Side-chain replacements in a nanobody modelled against the NAS-39 CUB domain

Target, the CUB domain of the Caenorhabditis elegans zinc metalloproteinase NAS-39: CGGYLKASNGSISSPNFPEMYPNSKTCIWEIEAPDGYHIFLNFTKFNVEGMKTECAYDYVKIGDSEKLCGEYHEALLFTTPRNRVRIEFSSDSSVERDGFFANFIAD

Starting nanobody, numbered sequentially rather than by an antibody scheme: QVQLQESGGGLVQAGGSLRLSCAASGNVSIIQFMGWYRQAPGKEREFVAGIGRRFTIYADSVKGRFTISRDNAKNTVYLQMNSLKPEDTAVYYCAALTYSYSSEYWGQGTQVTVSS

Here is the predicted structure of the unmutated complex.
């Protein structure tokens, strides 16, 4: 899981998606778009274990954002300040969930 | 700051059409993406359609029926809603995303009611 993605569009997901993600996993994506572009992220599926106010266990972090966790039924949309973004997924040693799926587009 | 003003809502019979407008004003240069969400009574807000600088996206429930477009000279985004169904009845909100990692600006909403 994770890796460097130099592309105008693509997708990232939790390991095993659409099945439950494994325990004790860390995935780091680096997405690079062309100079002068920004990255649009569309999380169409998101179910990551945790209390939305704290995310003490499992989380997704987008660049300098606060940690994201919990279950969202609506699409989660983000734009980036630059043409690069680091996205981190981390799972601890406990309960798993369905995970996430996100599309990205350089714009 | 950015201000968003929706217009074009109203009452229409099933099968009919409406065009919504969202005019952006203020510091519009920071807007990366504009889109439409809707919320029916007793339901969660849902994404409808959006437009970036080089792309458009649509929720599956409206694909083929709704078309989003933009007039950059007027800083206005349009939602052409065709083949309307009673299920499309909702308050429609315009939203704008900036370079931040969250949706930052929302309009006040415009009511769309589709009668059977």
């Amino acid at each position: 899981c994770g890796g460097y993605l130099k592309a105008s569009n693509g997708s990232i997901s939790s390991p095993n998606f659409p099945e439950m993600y494994p325990n004790s996993k860390t995935c780091i994506w680096e997405i690079e778009a062309p100079d002068g572009y920004h990255i649009f992220l569309n999380f169409t599926k998101f179910n990551v274990e945790g209390m939305k106010t704290e995310c003490a266990y499992d989380y997704v972090k987008i660049g300098d954002s606060e940690k994201l966790c919990g279950e969202y039924h609506e699409a989660l949309l983000f734009t980036t300040p630059r043409n690069r973004v680091r996205i981190e997924f981390s799972s601890d040693s406990s309960v798993e969930r369905d995970g996430f799926f996100a599309n990205f587009i350089a714009d | 700051q950015v201000q968003l003003q929706e217009s074009g809502g109203g009452l229409v019979q099933a099968g009919g059409s409406l065009r919504l407008s969202c005019a952006a004003s203020g510091n519009v240069s920071i807007i990366q993406f504009m889109g439409w969400y809707r919320q029916a009574p007793g339901k969660e807000r849902e994404f409808v359609a959006g437009i970036g600088r080089r792309f458009t996206i649509y929720a599956d429930s409206v694909k083929g029926r709704f078309t989003i477009s933009r007039d950059n000279a007027k800083n206005t985004v349009y939602l052409q809603m065709n083949s309307l169904k009673p299920e499309d009845t909702a308050v429609y909100y315009c939203a704008a995303l900036t370079y931040s990692y969250s949706s930052e600006y929302w309009g006040q909403g415009t009511q769309v009611t589709v009668s059977s």

The site was a strand surface bearing target F40, I62, L77, F78, T79 and I105, bordered by loop residues including H38, P81 and the terminal D107. The nanobody approached it with all three CDR loops and part of its framework. All structures and binding outcomes below were computed, not measured.

1. F55→W and Y99→Q were made in the starting design. In CDR2, F55 had rested against target F40, I105 and D107; in CDR3, Y99 had touched target H38 and P81. The pair was a heavy loser for predicted binding. No reliable pose emerged, so the loss could not be assigned to either replacement.

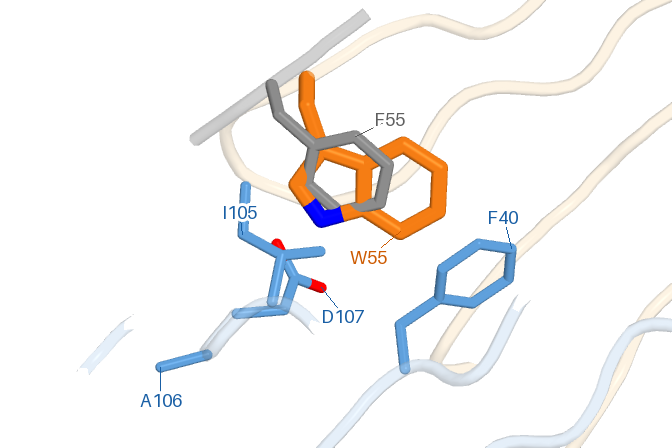
F55→W near target F40, I105 and D107, with the old side chain gray, the new one orange and target residues blue. These views use one predicted model apiece and draw its polar contacts as dashes; the description keeps to bonds found in a majority of the models.

2. S100→R replaced a CDR3 serine whose backbone hydrogen-bonded to target T79. Predicted affinity was similar to that of the starting design, which was retained. The arginine only grazed T79, suggesting that this side chain mattered little here.

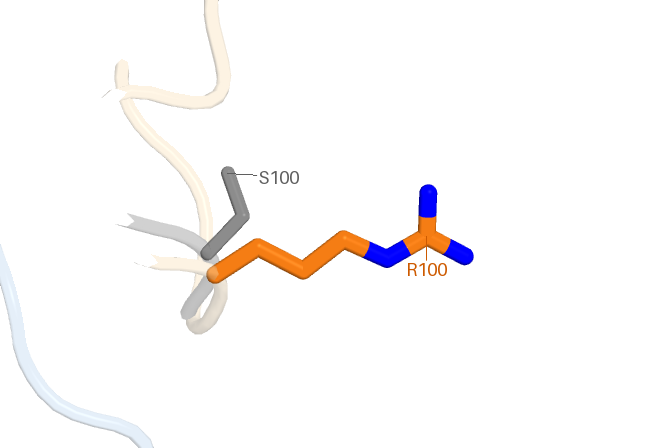
S100→R, with no target residue near enough to be drawn.

3. L97→G was combined with S100→R. In CDR3, L97 had lain against target L77 and T79. Predicted binding worsened, and the pose was uncertain. Since S100→R alone had been neutral, the likelier cause was glycine, which removes a side chain and loosens the backbone.

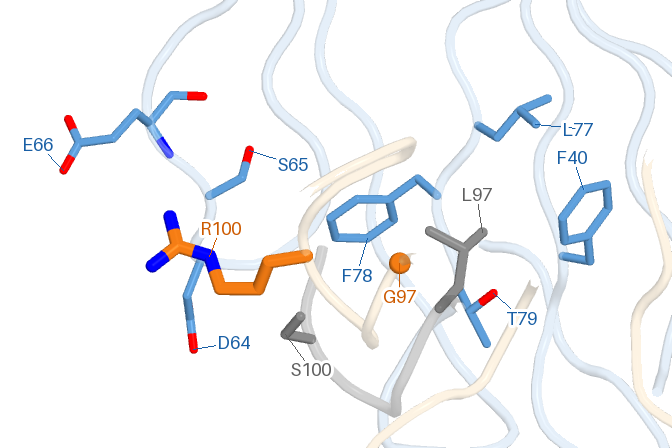
L97→G and S100→R near target L77, F78 and T79.

4. I57→V accompanied Y101→F. I57 in CDR2 had brushed target F40 and N42, while Y101 in CDR3 had contacted target I62, G63, S65, T80 and P81. The pair was neutral for predicted binding and was not kept. V57 grazed N42, and F101 retained the tyrosine's partners while adding target V85. The ring apparently mattered more than its hydroxyl.

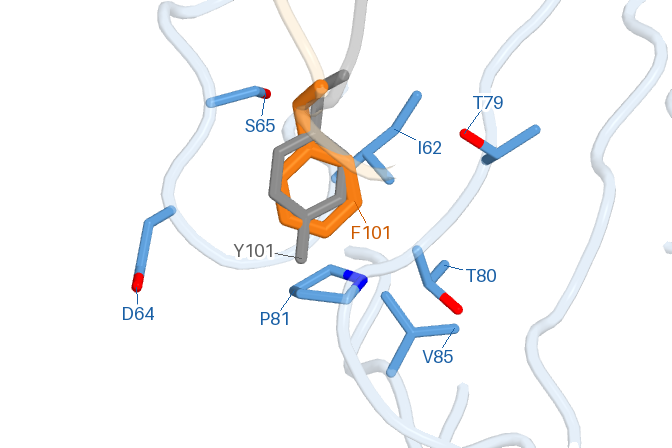
Y101→F among target I62, S65, T80, P81 and V85.

5. Y99→V was paired with Y101→F, altering both tyrosines that touched target P81. Predicted affinity was similar, and the starting design remained the best so far. V99 touched only target H38, while F101 still lay against I62 and P81. An aromatic ring at 99 seemed dispensable in this setting.

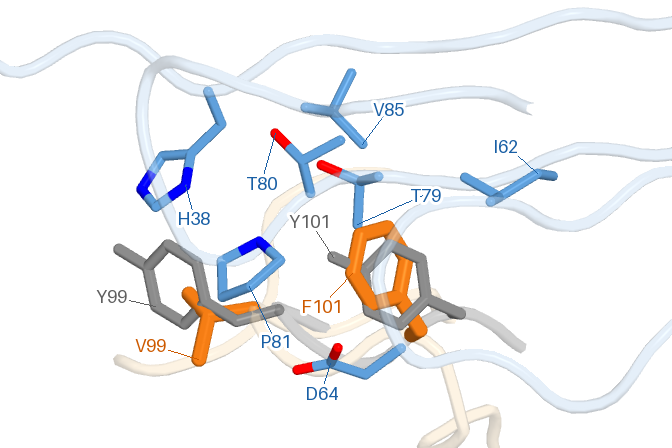
Y99→V and Y101→F near target H38, I62, P81 and V85.

6. F55→R came with S102→I. F55 had covered target F40 and I105, whereas S102 in CDR3 had scarcely reached target F78. Modelled binding worsened, with no dependable pose. A charge may have suited the nonpolar F40 and I105 poorly, although its effect was not isolated.

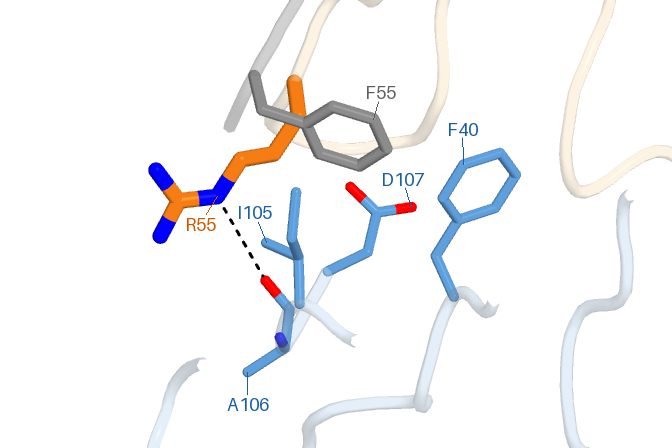
F55→R beside target F40, I105 and D107.

7. L97→F and Y101→K replaced the leucine on target L77 and T79 and the tyrosine between target I62 and P81. The pair was a loser for predicted binding, and the nanobody could not be placed with confidence. Crowding at 97 or the loss of the ring at 101 could have been responsible.

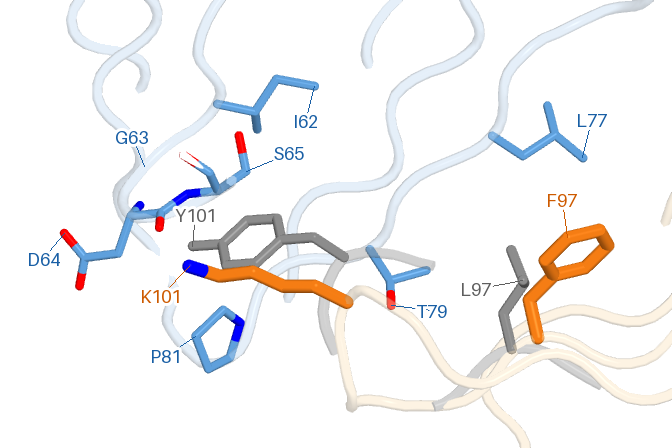
L97→F and Y101→K near target I62, L77, T79 and P81.

8. Q32→H and F33→V were made in CDR1. Q32 had touched target H38 and T79, and F33 had touched target F40 and L77. Predicted affinity was higher, and this became the best design so far. H32 kept the glutamine's contacts and hydrogen-bonded to target T79 and D107, while V33 retained only F40. Binder Y101 gained a backbone hydrogen bond with T79, and binder T98 lost one. The histidine's bonds plausibly helped, but the smaller valine may also have let the loops settle.

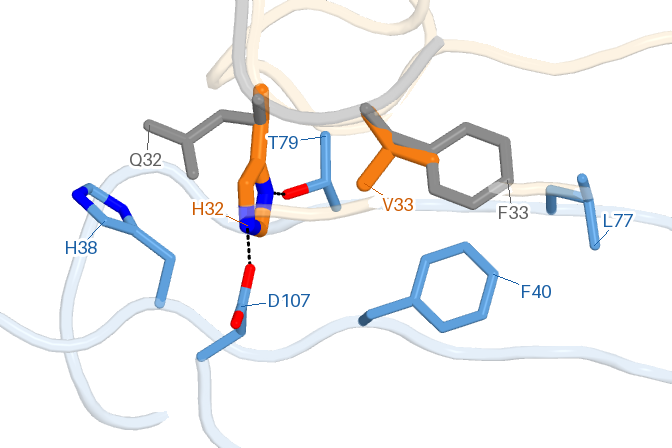
Q32→H and F33→V near target H38, F40, L77, T79 and D107.

9. Y101→R replaced a tyrosine that now spanned target I62 through S65, T80, P81 and V85. Predicted binding worsened. The arginine made only a hydrogen bond to the backbone of target D64, which apparently could not make up for the ring's broad packing.

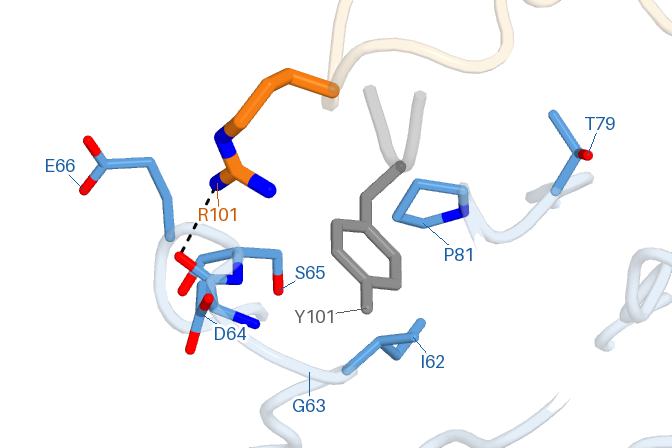
Y101→R near target I62, D64, S65 and P81.

10. G52→D was combined with Y101→H. G52 in CDR2 had been just within reach of target D107, and Y101 had occupied the I62 and P81 patch. The pair was a heavy loser for predicted binding and gave no reliable pose. Repulsion between D52 and D107 and a smaller, more polar ring at 101 were both plausible causes.

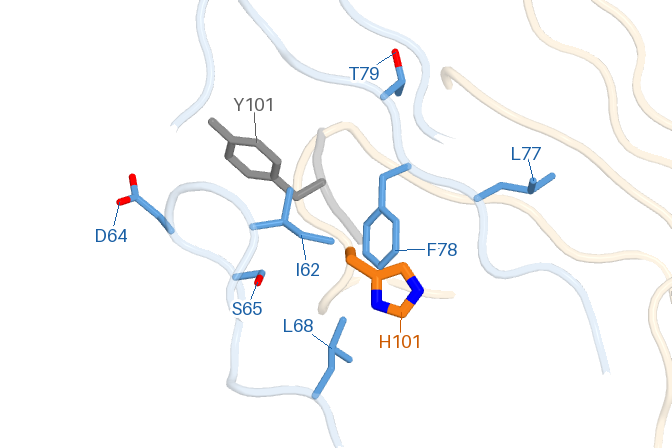
Y101→H near target I62, D64, S65 and T79.

11. R53→S shortened a CDR2 residue that had packed against target D107 and hydrogen-bonded to it through the backbone. Predicted affinity was lower than for the best design so far. Serine preserved the bond but not the packing, suggesting that side-chain bulk was useful here.

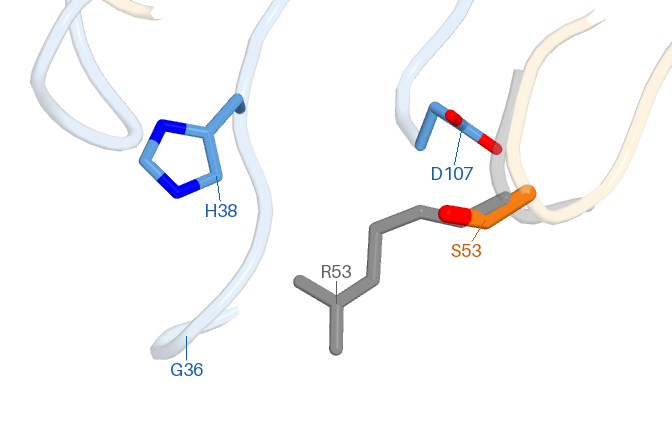
R53→S near target G36, H38 and D107.

12. R53→L replaced the same arginine beside target D107. Predicted binding improved, and the replacement was carried forward. Leucine preserved both the backbone bond and the packing, and neighbouring binder R54 formed a salt bridge with D107. Position 53 thus appeared to need bulk rather than charge, with R54 serving as the acid's partner.

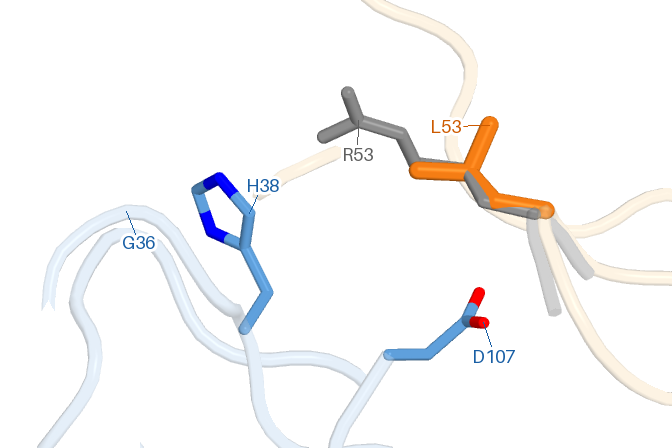
R53→L near target G36, H38 and D107.

13. F55→Y added a hydroxyl to the ring lying on target F40, I105 and D107. It was a heavy loser for predicted binding. Tyrosine retained only I105, and binder Y101 lost its backbone bond with target T79. The largely nonpolar patch probably could not accommodate the hydroxyl without displacing the ring.

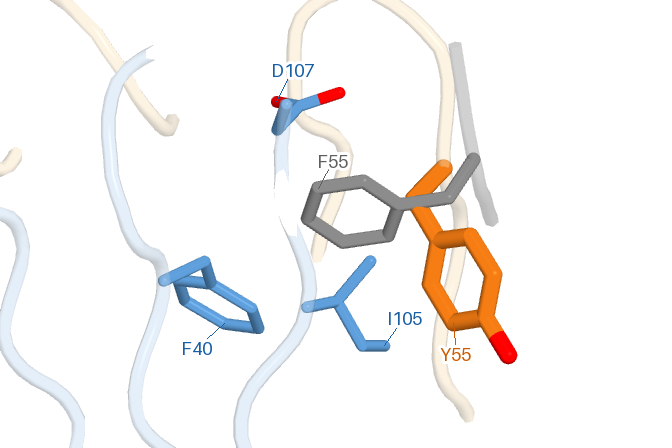
F55→Y beside target F40, I105 and D107.

14. L97→T and E104→I were made in CDR3. L97 had by now come to rest on target L77 and F78, and E104 had no persistent contact. Predicted affinity was higher, and both replacements were kept. T97 preserved the packing and added a hydrogen bond to target T79, while I104 only brushed L77. Binder Y37, in the framework, gained contact with target E74. The threonine's bond was a plausible cause, but removing an acid that faced an acidic target may also have helped.

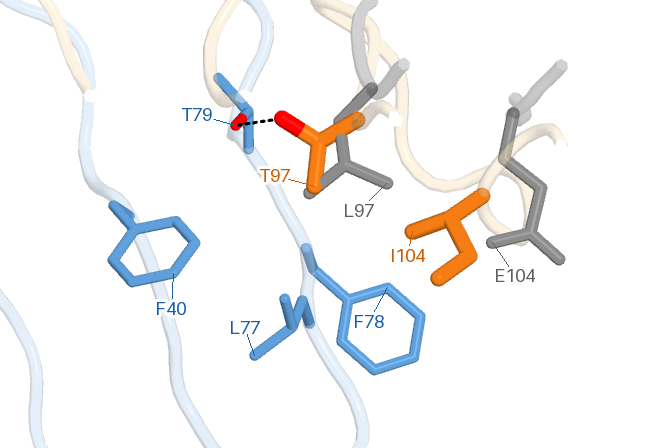
L97→T and E104→I near target L77, F78 and T79.

15. F55→T was paired with I104→F, replacing the ring on target F40, I105 and D107 and the isoleucine at the edge of target L77. Modelled binding worsened greatly. T55 kept the same partners and hydrogen-bonded to D107, and F104 reached target L76, but binder H32 lost its hydrogen bonds to T79 and D107. That loss may have outweighed the new contacts; neither replacement was isolated.

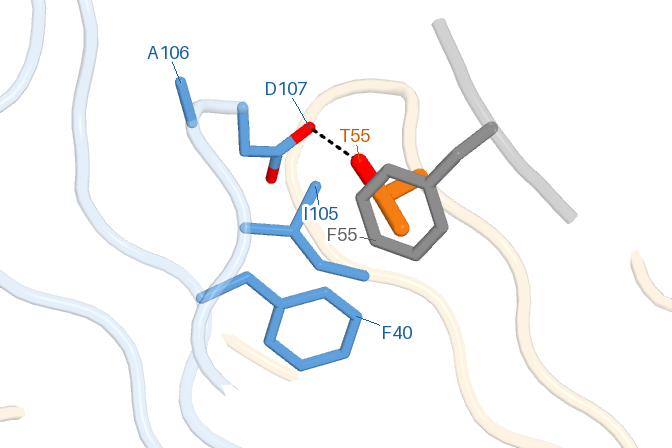
F55→T beside target F40, I105 and D107.

16. I57→L accompanied T97→W. I57 had packed on target F40, and T97 had touched target L77 and F78 while bonding to T79. The pair was a loser for predicted binding. L57 only skimmed F40 and N42. W97 packed on L77 and bonded to its backbone, but lost F78 and T79, and binder S100 lost its backbone bond with T79. The large ring may have pushed CDR3 off the strand.

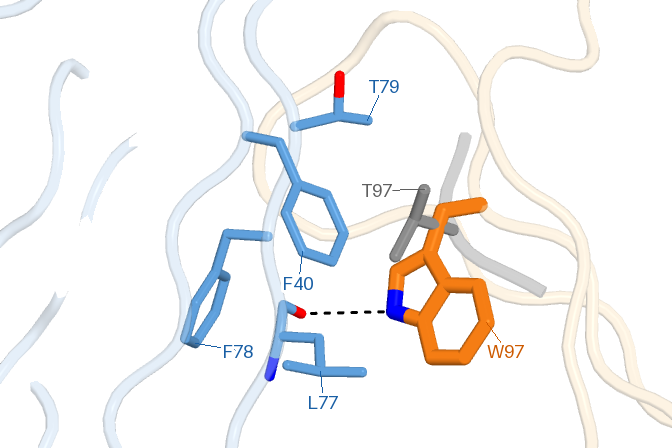
T97→W near target F40, L77, F78 and T79.

17. Y99→H was combined with S100→R. Y99 had rested on target H38 and T79, and S100 had paired backbones with T79. Predicted affinity was much lower. H99 retained only H38, R100 made no lasting contact, and binder Y101 lost target D64 and S65. S100→R had been neutral in the starting design, so the cause could have been the histidine, the combination or a loop that had become less tolerant.

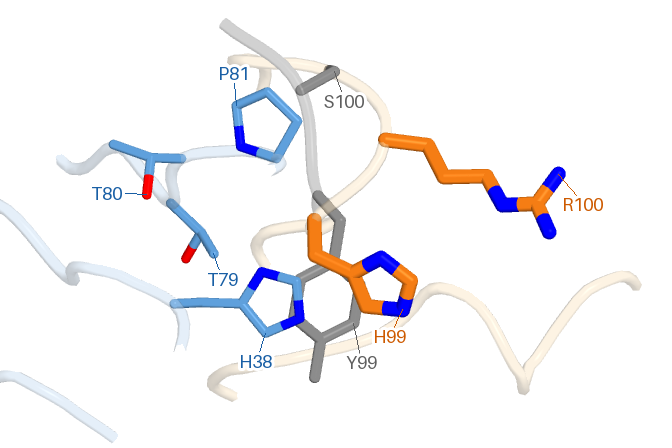
Y99→H and S100→R near target H38, T79 and P81.

18. L53→G and T97→R replaced the leucine against target D107 and the threonine bonded to target T79. Predicted binding worsened greatly. Like serine earlier, G53 kept only the backbone bond. Like tryptophan, R97 held target L77 but lost F78 and T79. Binder Y37 also lost target E74, A75 and L77. Too little bulk at 53 and too much at 97 may each have contributed.

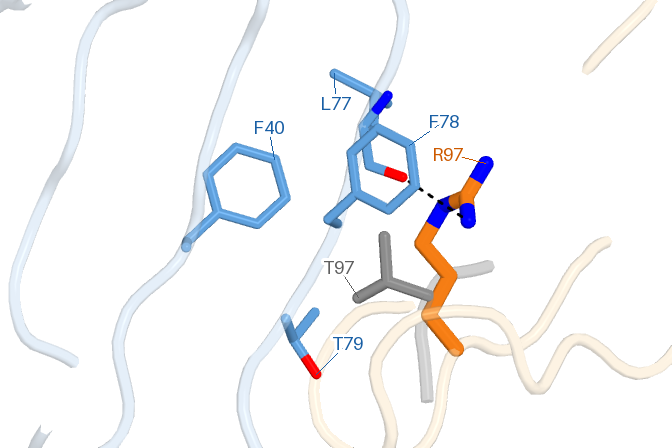
T97→R near target F40, L77, F78 and T79.

19. L53→R and T97→L restored the starting residues in place of the leucine on target D107 and the threonine on target L77, F78 and T79. The pair was a loser for predicted binding. R53 added a bond to the D107 backbone, but binder R54 lost its salt bridge. L97 packed on L77, F78 and T79 without a hydrogen bond. The lost polar interactions probably mattered, consistent with variants 12 and 14.

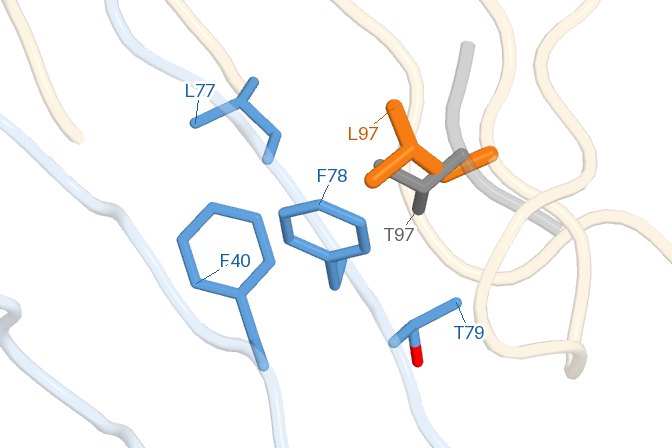
T97→L near target F40, L77, F78 and T79.

The best design overall was variant 14, carrying Q32→H, F33→V, R53→L, L97→T and E104→I. It was predicted to bind far better than the starting nanobody, with a confidently modelled interface.

Final sequence: QVQLQESGGGLVQAGGSLRLSCAASGNVSIIHVMGWYRQAPGKEREFVAGIGLRFTIYADSVKGRFTISRDNAKNTVYLQMNSLKPEDTAVYYCAATTYSYSSIYWGQGTQVTVSS

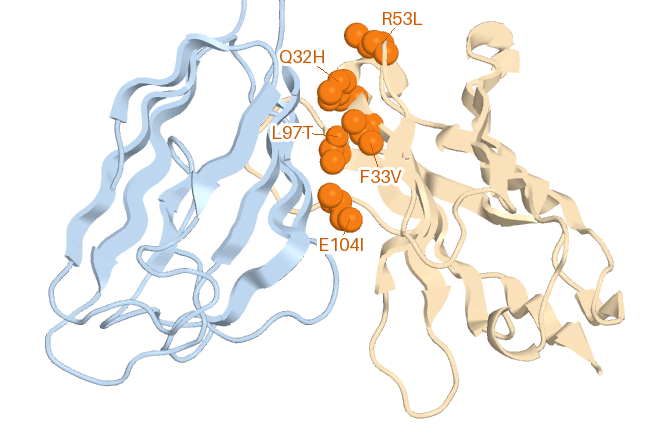
The final complex, with the target pale blue, the binder pale orange and the side chains that differ from the start as orange spheres.

The predictions favored a binder with two aromatic anchors: phenylalanine at 55 on target F40 and I105, and tyrosine or phenylalanine at 101 between target I62 and P81. Between them, they favored compact hydrogen-bonding residues, H32 reaching target T79 and D107 and T97 reaching T79, alongside backbone pairing from S100. H32 and T97 were adopted together with V33 and I104, respectively, so their individual contributions remained uncertain. At target D107, the preferred arrangement was leucine at 53 for packing and R54 for a salt bridge.

The predictions argued against even an added hydroxyl at 55, a basic side chain at 101 and a very small residue at 53. On the weaker evidence of paired replacements, they also disfavored the other residues tried at 55, aspartate at 52, and glycine or a large side chain at 97.